The target is a bacterial protein containing a Suppressor of fused-like domain, and the sequence used may cover only one domain.

Target sequence: MALAQLSNEEQFSLDIRRTCLLGAYMNEWGMPESRIILSQTERNIHVEIYYFPATMQSGISRFVTVNLSQATRPSGEKVAVEWMLALPSDLGGVTLEQVNTYAADLITHHIENAPNSSIPRVMEPSTLAPAAWNANALLIDELRGENESLEHIYIGQEAVPLLWVIPITAHEADLILNQGIEEFDVHVENSDYSVIDPLRP

The binder is a 118-residue nanobody, numbered sequentially like the target, which starts as: EVQLVESGGGVVQPGRSLRLSCAASGFELKKSPNHWVRQAPGKGLEWIGNIGGTKLYLYNPSLKSLVTISRDDSTNTLYLQMNSLRAEDTAIYYCARWGEGPFGKIYWGKGTLVTVSS

Folding the sequences together gives this model.
Amino acid sequence: MALAQLSNEEQFSLDIRRTCLLGAYMNEWGMPESRIILSQTERNIHVEIYYFPATMQSGISRFVTVNLSQATRPSGEKVAVEWMLALPSDLGGVTLEQVNTYAADLITHHIENAPNSSIPRVMEPSTLAPAAWNANALLIDELRGENESLEHIYIGQEAVPLLWVIPITAHEADLILNQGIEEFDVHVENSDYSVIDPLRP
Amino acid sequence: EVQLVESGGGVVQPGRSLRLSCAASGFELKKSPNHWVRQAPGKGLEWIGNIGGTKLYLYNPSLKSLVTISRDDSTNTLYLQMNSLRAEDTAIYYCARWGEGPFGKIYWGKGTLVTVSS
């Protein structure tokens, strides 16, 4: 398997975007531990996913994208957002490699199959999720629980939204689709489980 | 053993220049992106700049006129040149290196303290 080759202009653009996005992330979350690259040579796609481990204070592990916003859908339309996938400190009981695989598969699926549509958005239950997780559906929504500065990250005059992405259960997905995000919020508020815990019933 | 060791920090007067070094062992710096970041007291991490494997240098726009990054591949050492230092440049300075390939651990040094004061 060969990595995608970027033109000098594409590399320059990527380096600028990485600078702005990763700088904003590090300012809020500190040092990332690792990253993976998702590339598709035929479509000139290059997306990086950075792992920011949970701290003692936050308890949130974050998998955050760089350059997803420049990925081009089959329609020719740009994705135009970045994602932050939020998980507990123990990664929902699975390995970093399993989460990285899930994140890469989700992003690939989203680029190929999901239109640019309004948020909140639900992805119905799928086999992409680790088998151990009861939360095998996905919620993509406006950013929650983070500094306001991360809601939009500026690259020059371009404002790039950062979206909150979490695994949700099939029940929660149905609740959002049939009754709206506000009913999901009530459900979460009444729960004894963290909304980012993919093992929750 | 993978190591990154920063040096060259210390107390320096405003308006002066300082060069920091980051000596790497256990891997070759030229094969992946290398970064400088800093953290001022009570603040979050601020990305300073990087050098990629293709020798493309990028800088935080707010610092671009004040800093220069270079790399000596023969000694496997990354440098940060800082000019016209100000009190707000007081910080711990870290170097970092991304691992090679499509999966990569990110390696961080322990940092070197720069204090800009009279």

The site combines a helical surface, including target Asp15, Arg18, Thr19 and Met26, a loop around target Met31, and strands carrying target Glu33 through Ile37 and Tyr50. All structures and binding effects here come from a prediction model, so they are plausible guesses rather than measurements.

Each trial alters the incumbent, the best design so far. Changes are always in the binder, whose variable loops are CDR1, CDR2 and CDR3.

## Trial 1

Problem: In CDR3, Gly101's backbone hydrogen-bonds to target Arg35, while Ile106 lies against target Pro32, Glu33, Ser34 and Tyr50, pairing backbones with Glu33. What happens with glutamate in place of Gly101 and proline in place of Ile106?

Solution: The variant is far less likely to bind, by the model, and has no reliable pose. Proline lacks a backbone NH and may disrupt the pairing in this setting, though neither change is isolated.

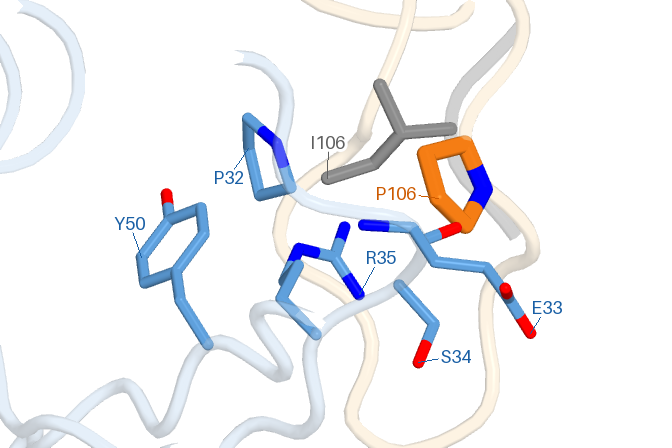
Proline (orange) in place of Ile106 (gray), laid onto the earlier pose beside target Pro32, Glu33 and Tyr50 (blue). Here and below, any dashes link polar atoms that lie close in one sampled model; the discussion ignores those that don't recur across predictions.

## Trial 2

Problem: Gly104 and Ile106 pair backbones with target Arg35 and Glu33, respectively. How do lysine in place of Gly104 and glutamate in place of Ile106 fare?

Solution: Together they are predicted to be strongly deleterious. The binder cannot be placed confidently, perhaps because lysine brings positive charge near arginine while glutamate sacrifices hydrophobic contact.

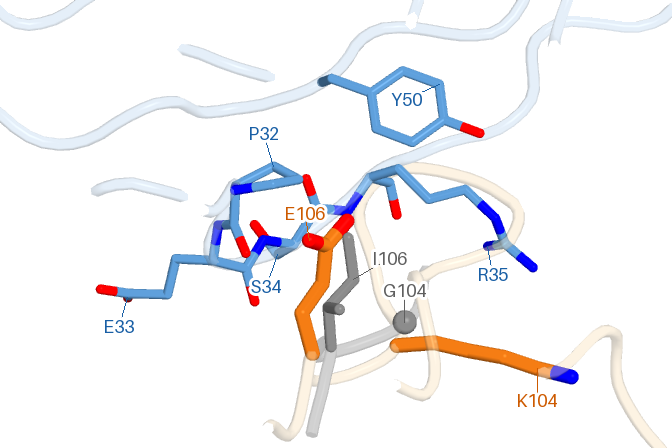
Lys104 and Glu106, laid onto the earlier pose near target Glu33 and Arg35.

## Trial 3

Problem: Leu58 in CDR2 touches target Asp15 and Ile16, and Pro102 in CDR3 shares a backbone hydrogen bond with target Ile37. What follows from asparagine in place of Leu58 and lysine in place of Pro102?

Solution: By the model, this variant is less likely to bind. Lys102 keeps the backbone bond, while Asn58 hydrogen-bonds to target Asp15 but leaves target Ile16. Contacts with target Phe12 and Met26 also disappear, so lost hydrophobic packing may outweigh the new bond.

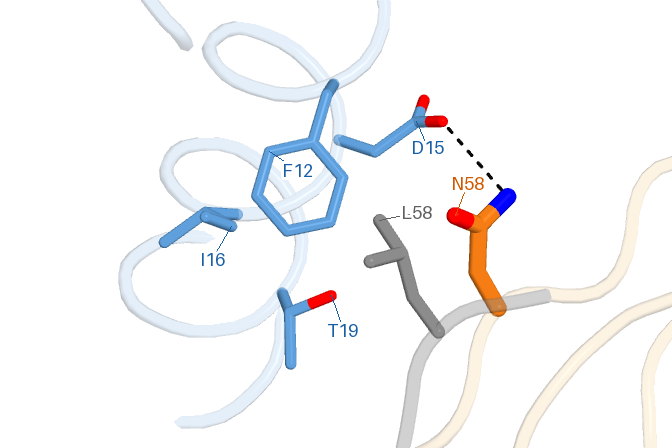
Asparagine in place of Leu58, with target Asp15 and Ile16.

## Trial 4

Problem: Leu56 in CDR2 rests against target Phe12 and Asp15, and Pro102 bonds to target Ile37's backbone. What about valine in place of Leu56 and phenylalanine in place of Pro102?

Solution: The pair is predicted to be beneficial, and both changes enter the incumbent. Val56 has no lasting contact, but Phe102 keeps the backbone bond and settles against target Ile36 and Ile37. Covering these hydrophobic residues plausibly explains the gain.

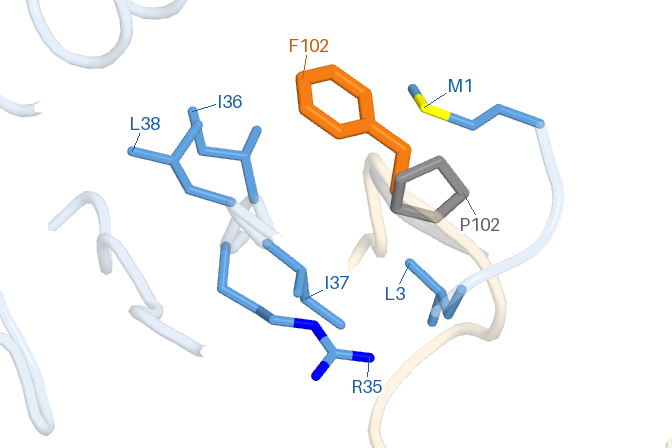
Phenylalanine in place of Pro102, with target Ile36 and Ile37.

## Trial 5

Problem: Gly101 now grazes target Leu3, Arg35 and Ile37, while Phe102 covers target Ile36 and Ile37. What is the effect of glutamate in place of Gly101 and proline in place of Phe102?

Solution: It is predicted to be strongly deleterious. Glu101 only brushes target Ile37, Pro102 retains just the backbone bond, and Phe103 loses target Ser34 and Leu96. Reduced packing along the strand is a likely contributor.

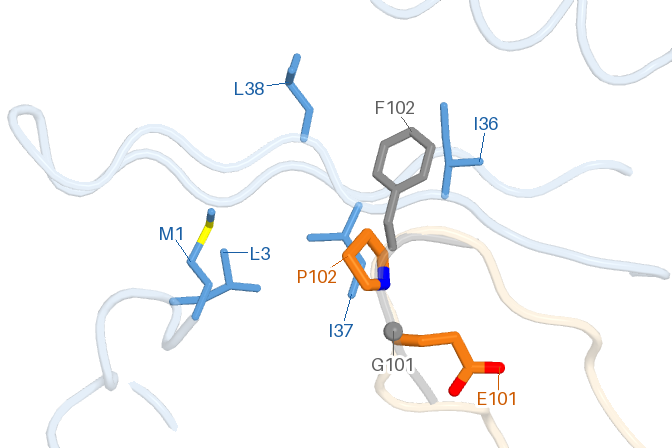
Glu101 and Pro102, with target Leu3, Ile36 and Ile37.

## Trial 6

Problem: In CDR3, Gly99's backbone bonds to target Arg35, and Ile106 touches target Pro32 through Ser34 and Tyr50. How does the binder respond to leucine in place of Gly99 and serine in place of Ile106?

Solution: It becomes much less likely to bind, by the model, and its placement is uncertain. Leucine may crowd the loop, while small, polar serine offers little packing surface.

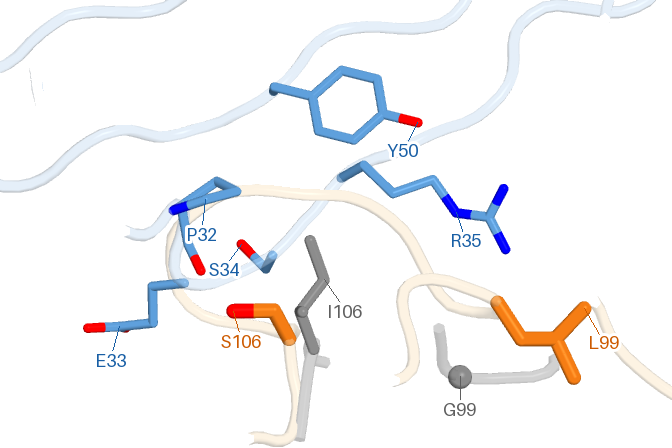
Leu99 and Ser106, laid onto the earlier pose near target Glu33, Arg35 and Tyr50.

## Trial 7

Problem: Gly104 and Ile106 still hold the backbones of target Arg35 and Glu33. What comes of histidine in place of Gly104 and asparagine in place of Ile106?

Solution: A strongly deleterious effect is predicted, with no dependable pose. Added bulk at 104, polarity at 106, or both may disturb the strand pairing.

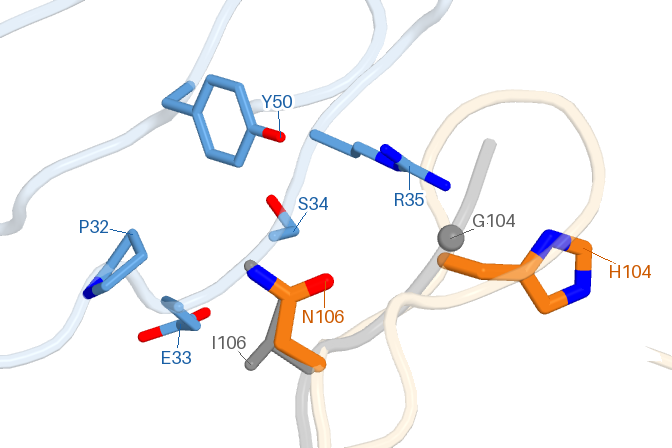
His104 and Asn106, with target Glu33, Arg35 and Tyr50.

## Trial 8

Problem: In CDR3, Trp98 contacts target Leu22 and hydrogen-bonds to target Tyr50; Phe103 touches target Ser34, Ile36 and Leu96; Gly104 pairs with target Arg35. How do alanine in place of Trp98, tyrosine in place of Phe103 and proline in place of Gly104 perform?

Solution: The model makes binding far less likely and settles on no pose. Alanine removes a large aromatic surface and proline cannot donate a backbone hydrogen bond, either of which could be responsible.

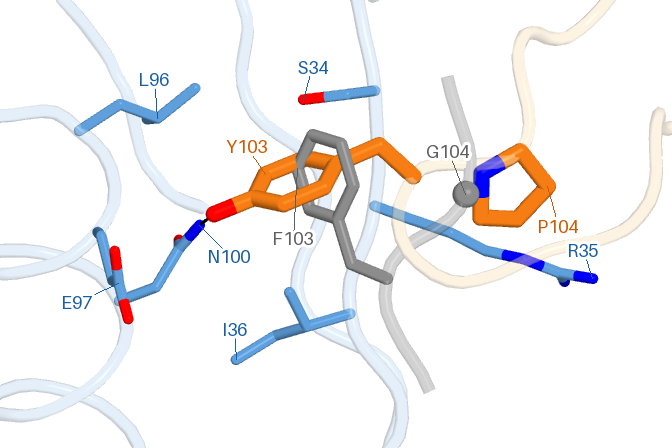
Tyr103 and Pro104, with target Arg35, Ile36 and Leu96.

## Trial 9

Problem: Val56 has no stable partner, Phe103 touches target Ser34, Ile36 and Leu96, and Ile106 lies along target Pro32 through Ser34. What happens with leucine in place of Val56, asparagine in place of Phe103 and proline in place of Ile106?

Solution: The combination is predicted to be beneficial, and all three changes are kept. The pose shifts: Leu56 meets target Ile16 and Thr19, Asn103 touches target Ile36 and bonds to target Ile37's backbone, and Pro106 rests on target Met31. In CDR1, Pro33 gains target Arg18, and His35 gains target Leu22 and Met26, while some framework contacts vanish. This rearrangement may explain why proline is accommodated here, unlike in trial 1.

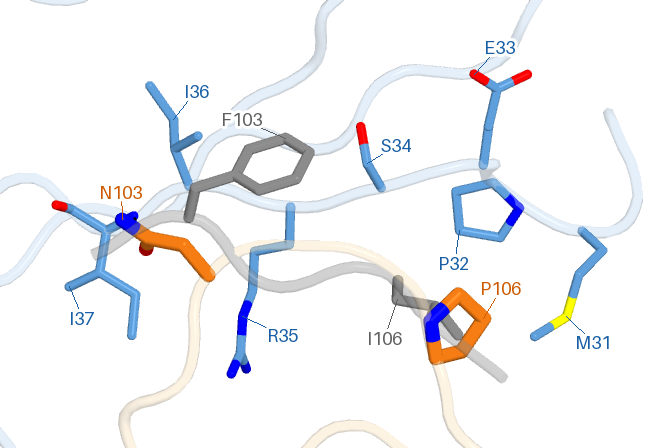
Asn103 and Pro106, with target Met31, Ile36 and Ile37.

## Trial 10

Problem: Gly52 in CDR2 skims target Asp15 and Thr19, Glu100 in CDR3 touches target Leu3, and Phe102's backbone now bonds to target Arg35. What about alanine in place of Gly52, aspartate in place of Glu100 and leucine in place of Phe102?

Solution: These changes are predicted to be highly deleterious, leaving no trustworthy pose. Alanine might crowd the helix or the smaller side chains might fall short, but their effects cannot be separated.

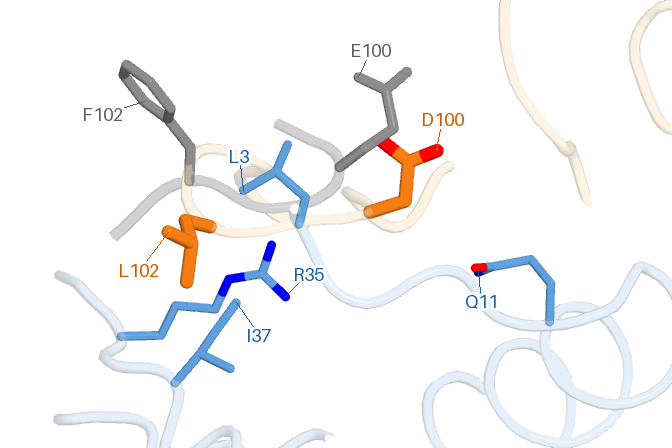
Asp100 and Leu102, with target Leu3, Arg35 and Ile37.

## Trial 11

Problem: Pro33 leans on target Arg18, and Gly101 lightly touches target Leu3, Arg35 and Ile37. What results from serine in place of Pro33 and isoleucine in place of Gly101?

Solution: By the model, the variant is far less likely to bind. No convincing complex emerges; serine may loosen CDR1, or branched isoleucine may strain CDR3.

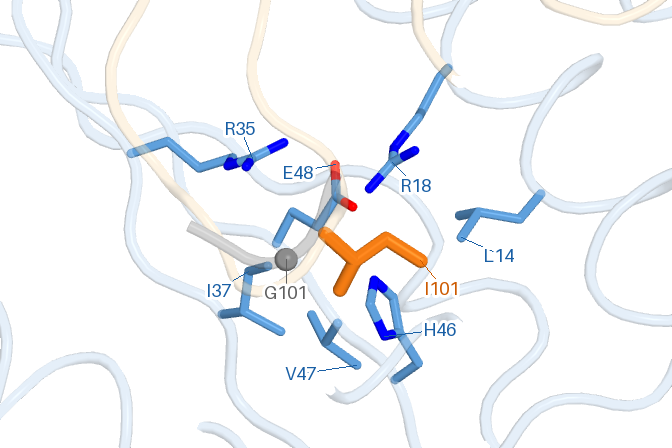
Isoleucine in place of Gly101, laid onto the earlier pose near target Arg18, Arg35 and Ile37.

## Trial 12

Problem: Pro33 contacts target Arg18, and Leu58 now sits against target Cys20 and Gly23. How do glutamate in place of Pro33 and threonine in place of Leu58 fare?

Solution: They are predicted to be strongly deleterious. Glu33 forms a salt bridge with target Arg18, but Thr58 scarcely reaches the helix and Glu100 loses target Leu3. The charge pair apparently cannot repay the lost packing.

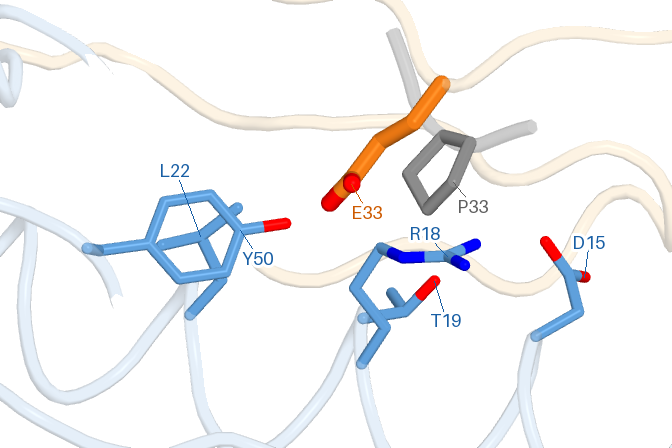
Glutamate in place of Pro33, with target Asp15, Arg18 and Thr19.

## Trial 13

Problem: Gly101 grazes target Leu3, Arg35 and Ile37, while Asn103 touches target Ile36 and bonds to target Ile37. What follows from glutamate in place of Gly101 and tyrosine in place of Asn103?

Solution: This variant is more likely to bind, by the model, and becomes the incumbent. Glu101's backbone bonds to target Arg35, Tyr103 covers target Ser34 and Ile36, and Glu100 gains a salt bridge with target Arg18. Aromatic packing may help, and the shifted pose may suit Glu101, which accompanies losses in trials 1 and 5. Neither change is tested alone.

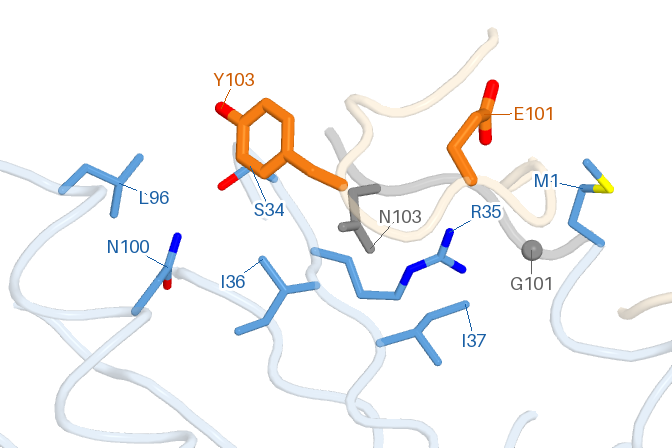
Glu101 and Tyr103, with target Ser34, Arg35 and Ile36.

## Trial 14

Problem: Thr54 in CDR2 touches target Phe12 and hydrogen-bonds to target Asp15; Trp98 nestles among target Leu22, Met31, Pro32, Arg35 and Tyr50; Glu100 engages target Leu3 and Arg18. What is the effect of aspartate in place of Thr54, serine in place of Trp98 and aspartate in place of Glu100?

Solution: Binding is much less likely, by the model, and the pose is unresolved. Serine probably leaves a cavity, and Asp54 may repel target Asp15.

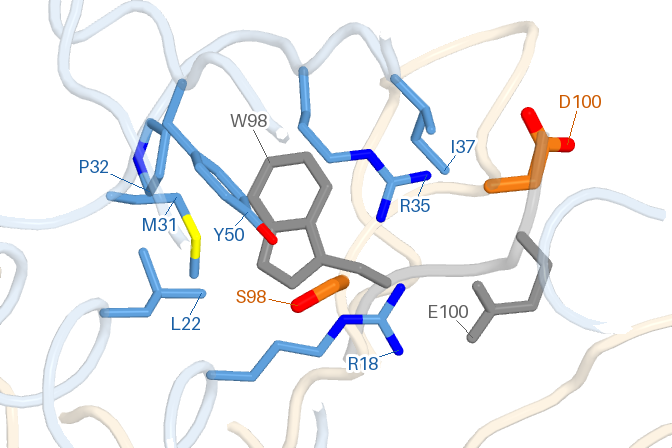
Ser98 and Asp100, laid onto the earlier pose near target Arg18, Leu22 and Tyr50.

## Trial 15

Problem: Leu56 contacts target Ile16 and Thr19, and Pro106 contacts target Met31. What happens with phenylalanine in place of Leu56 and glutamate in place of Pro106?

Solution: The pair is predicted to be highly deleterious. Phe56 retains only target Ile16, Glu106 hardly reaches target Met31, and framework Val37 loses that methionine. A charge probably suits this hydrophobic patch poorly.

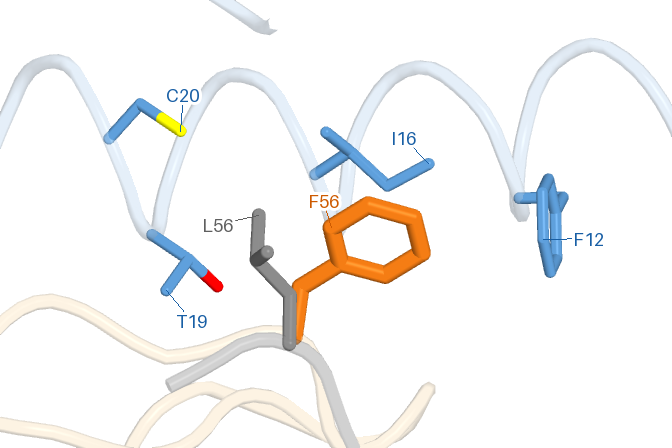
Phenylalanine in place of Leu56, with target Phe12, Ile16 and Thr19.

## Trial 16

Problem: Glu28 in CDR1 has no consistent contact, and Gly104 pairs backbones with target Arg35. What about threonine in place of Glu28 and glutamate in place of Gly104?

Solution: The changes are predicted to be deleterious. Thr28 stays unengaged, Glu104 keeps the backbone bond and adds a salt bridge to target Arg35, and Phe102 loses target Ala2. These contacts do not clearly explain the decline.

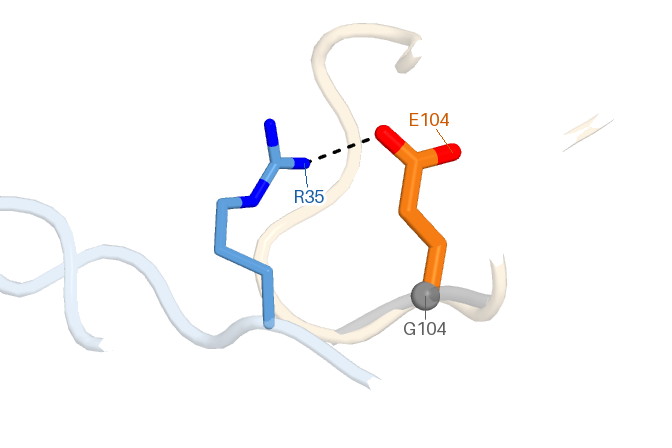
Glutamate in place of Gly104, with target Arg35.

## Trial 17

Problem: In CDR1, Lys31 brushes target Asp15, and Ser32 brushes target Asp15 and Arg18. Leu56 rests on target Ile16 and Thr19. How do arginine in place of Lys31, threonine in place of Ser32 and phenylalanine in place of Leu56 perform?

Solution: They are predicted to be roughly neutral, so the incumbent stays. Arg31 and Thr32 remain peripheral, and Phe56 adds target Cys20, but Glu100 loses its salt bridge, possibly cancelling the gain. Tolerance of Phe56 here points toward Glu106 as trial 15's liability.

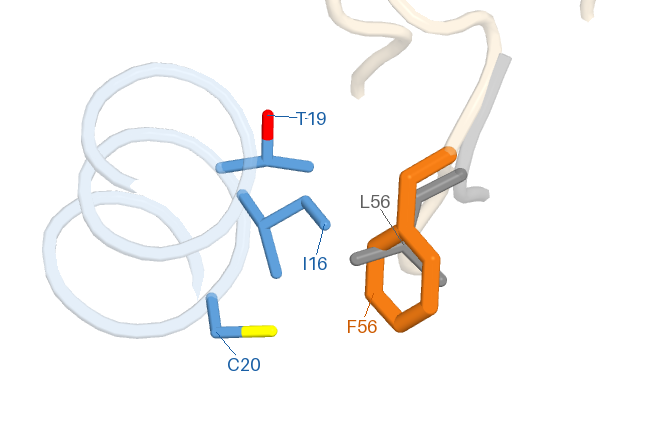
Phenylalanine in place of Leu56, with target Ile16, Thr19 and Cys20.

## Trial 18

Problem: Trp98 sits among target Leu22, Met31, Pro32, Arg35 and Tyr50, and Gly104 bonds to target Arg35. What comes of leucine in place of Trp98 and proline in place of Gly104?

Solution: The variant is far less likely to bind, by the model, with no credible placement. Leucine probably underfills the tryptophan's space, and proline may break the backbone pairing.

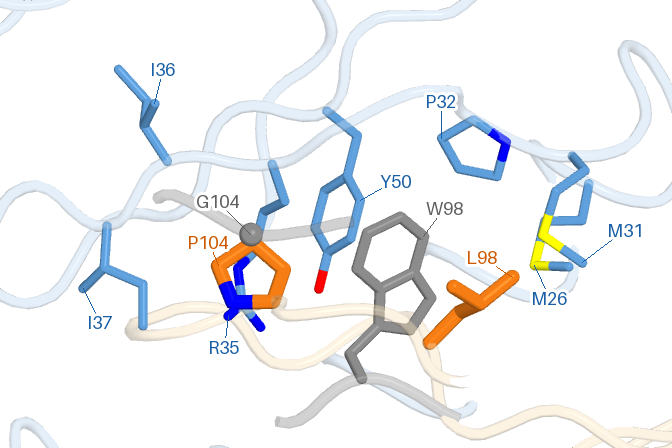
Leu98 and Pro104, laid onto the earlier pose near target Met31, Arg35 and Tyr50.

## What the predictions favor

The best design overall is the incumbent from trial 13: EVQLVESGGGVVQPGRSLRLSCAASGFELKKSPNHWVRQAPGKGLEWIGNIGGTKLYLYNPSLKSLVTISRDDSTNTLYLQMNSLRAEDTAIYYCARWGEEFYGKPYWGKGTLVTVSS

By the model, it is far more likely to bind than the start, from which it differs by Glu101, Phe102, Tyr103 and Pro106.

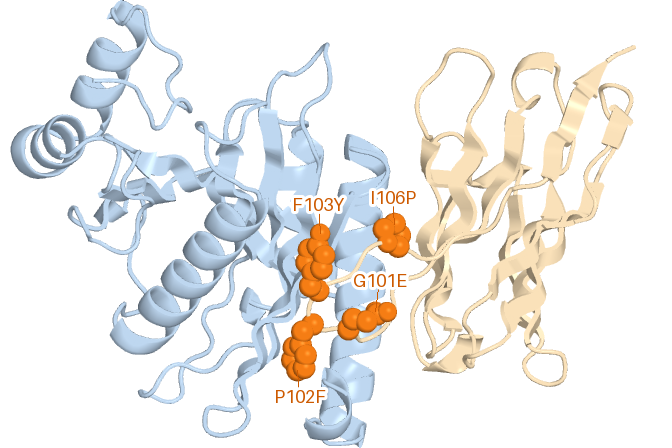
The final complex, with the target pale blue, the binder pale orange and side chains that differ from the start as orange spheres.

Every trial combines changes, so preferences at single positions are inferences. The predictions favor a CDR3 that grips target Arg35 and Ile37 through backbone hydrogen bonds, with glycine at 99 and 104, tryptophan at 98, and aromatic rings at 102 and 103, although asparagine is workable at 103. Position 106 suits a nonpolar residue: isoleucine in the original pose, proline in the shifted one. Glutamate at 101 likewise depends on context.

On the helical surface, the favored binder sets Pro33 and Glu100 against target Arg18, hydrogen-bonds Thr54 to target Asp15, and keeps hydrophobic side chains at 56 and 58. His35 and framework Val37, Trp47 and Trp108 cover the patch around target Met26 and Met31.

The predictions argue against shrinking Trp98, replacing Gly104 or Pro33, putting polar side chains at 58 or 106, and trading hydrophobic packing for a lone hydrogen bond or salt bridge.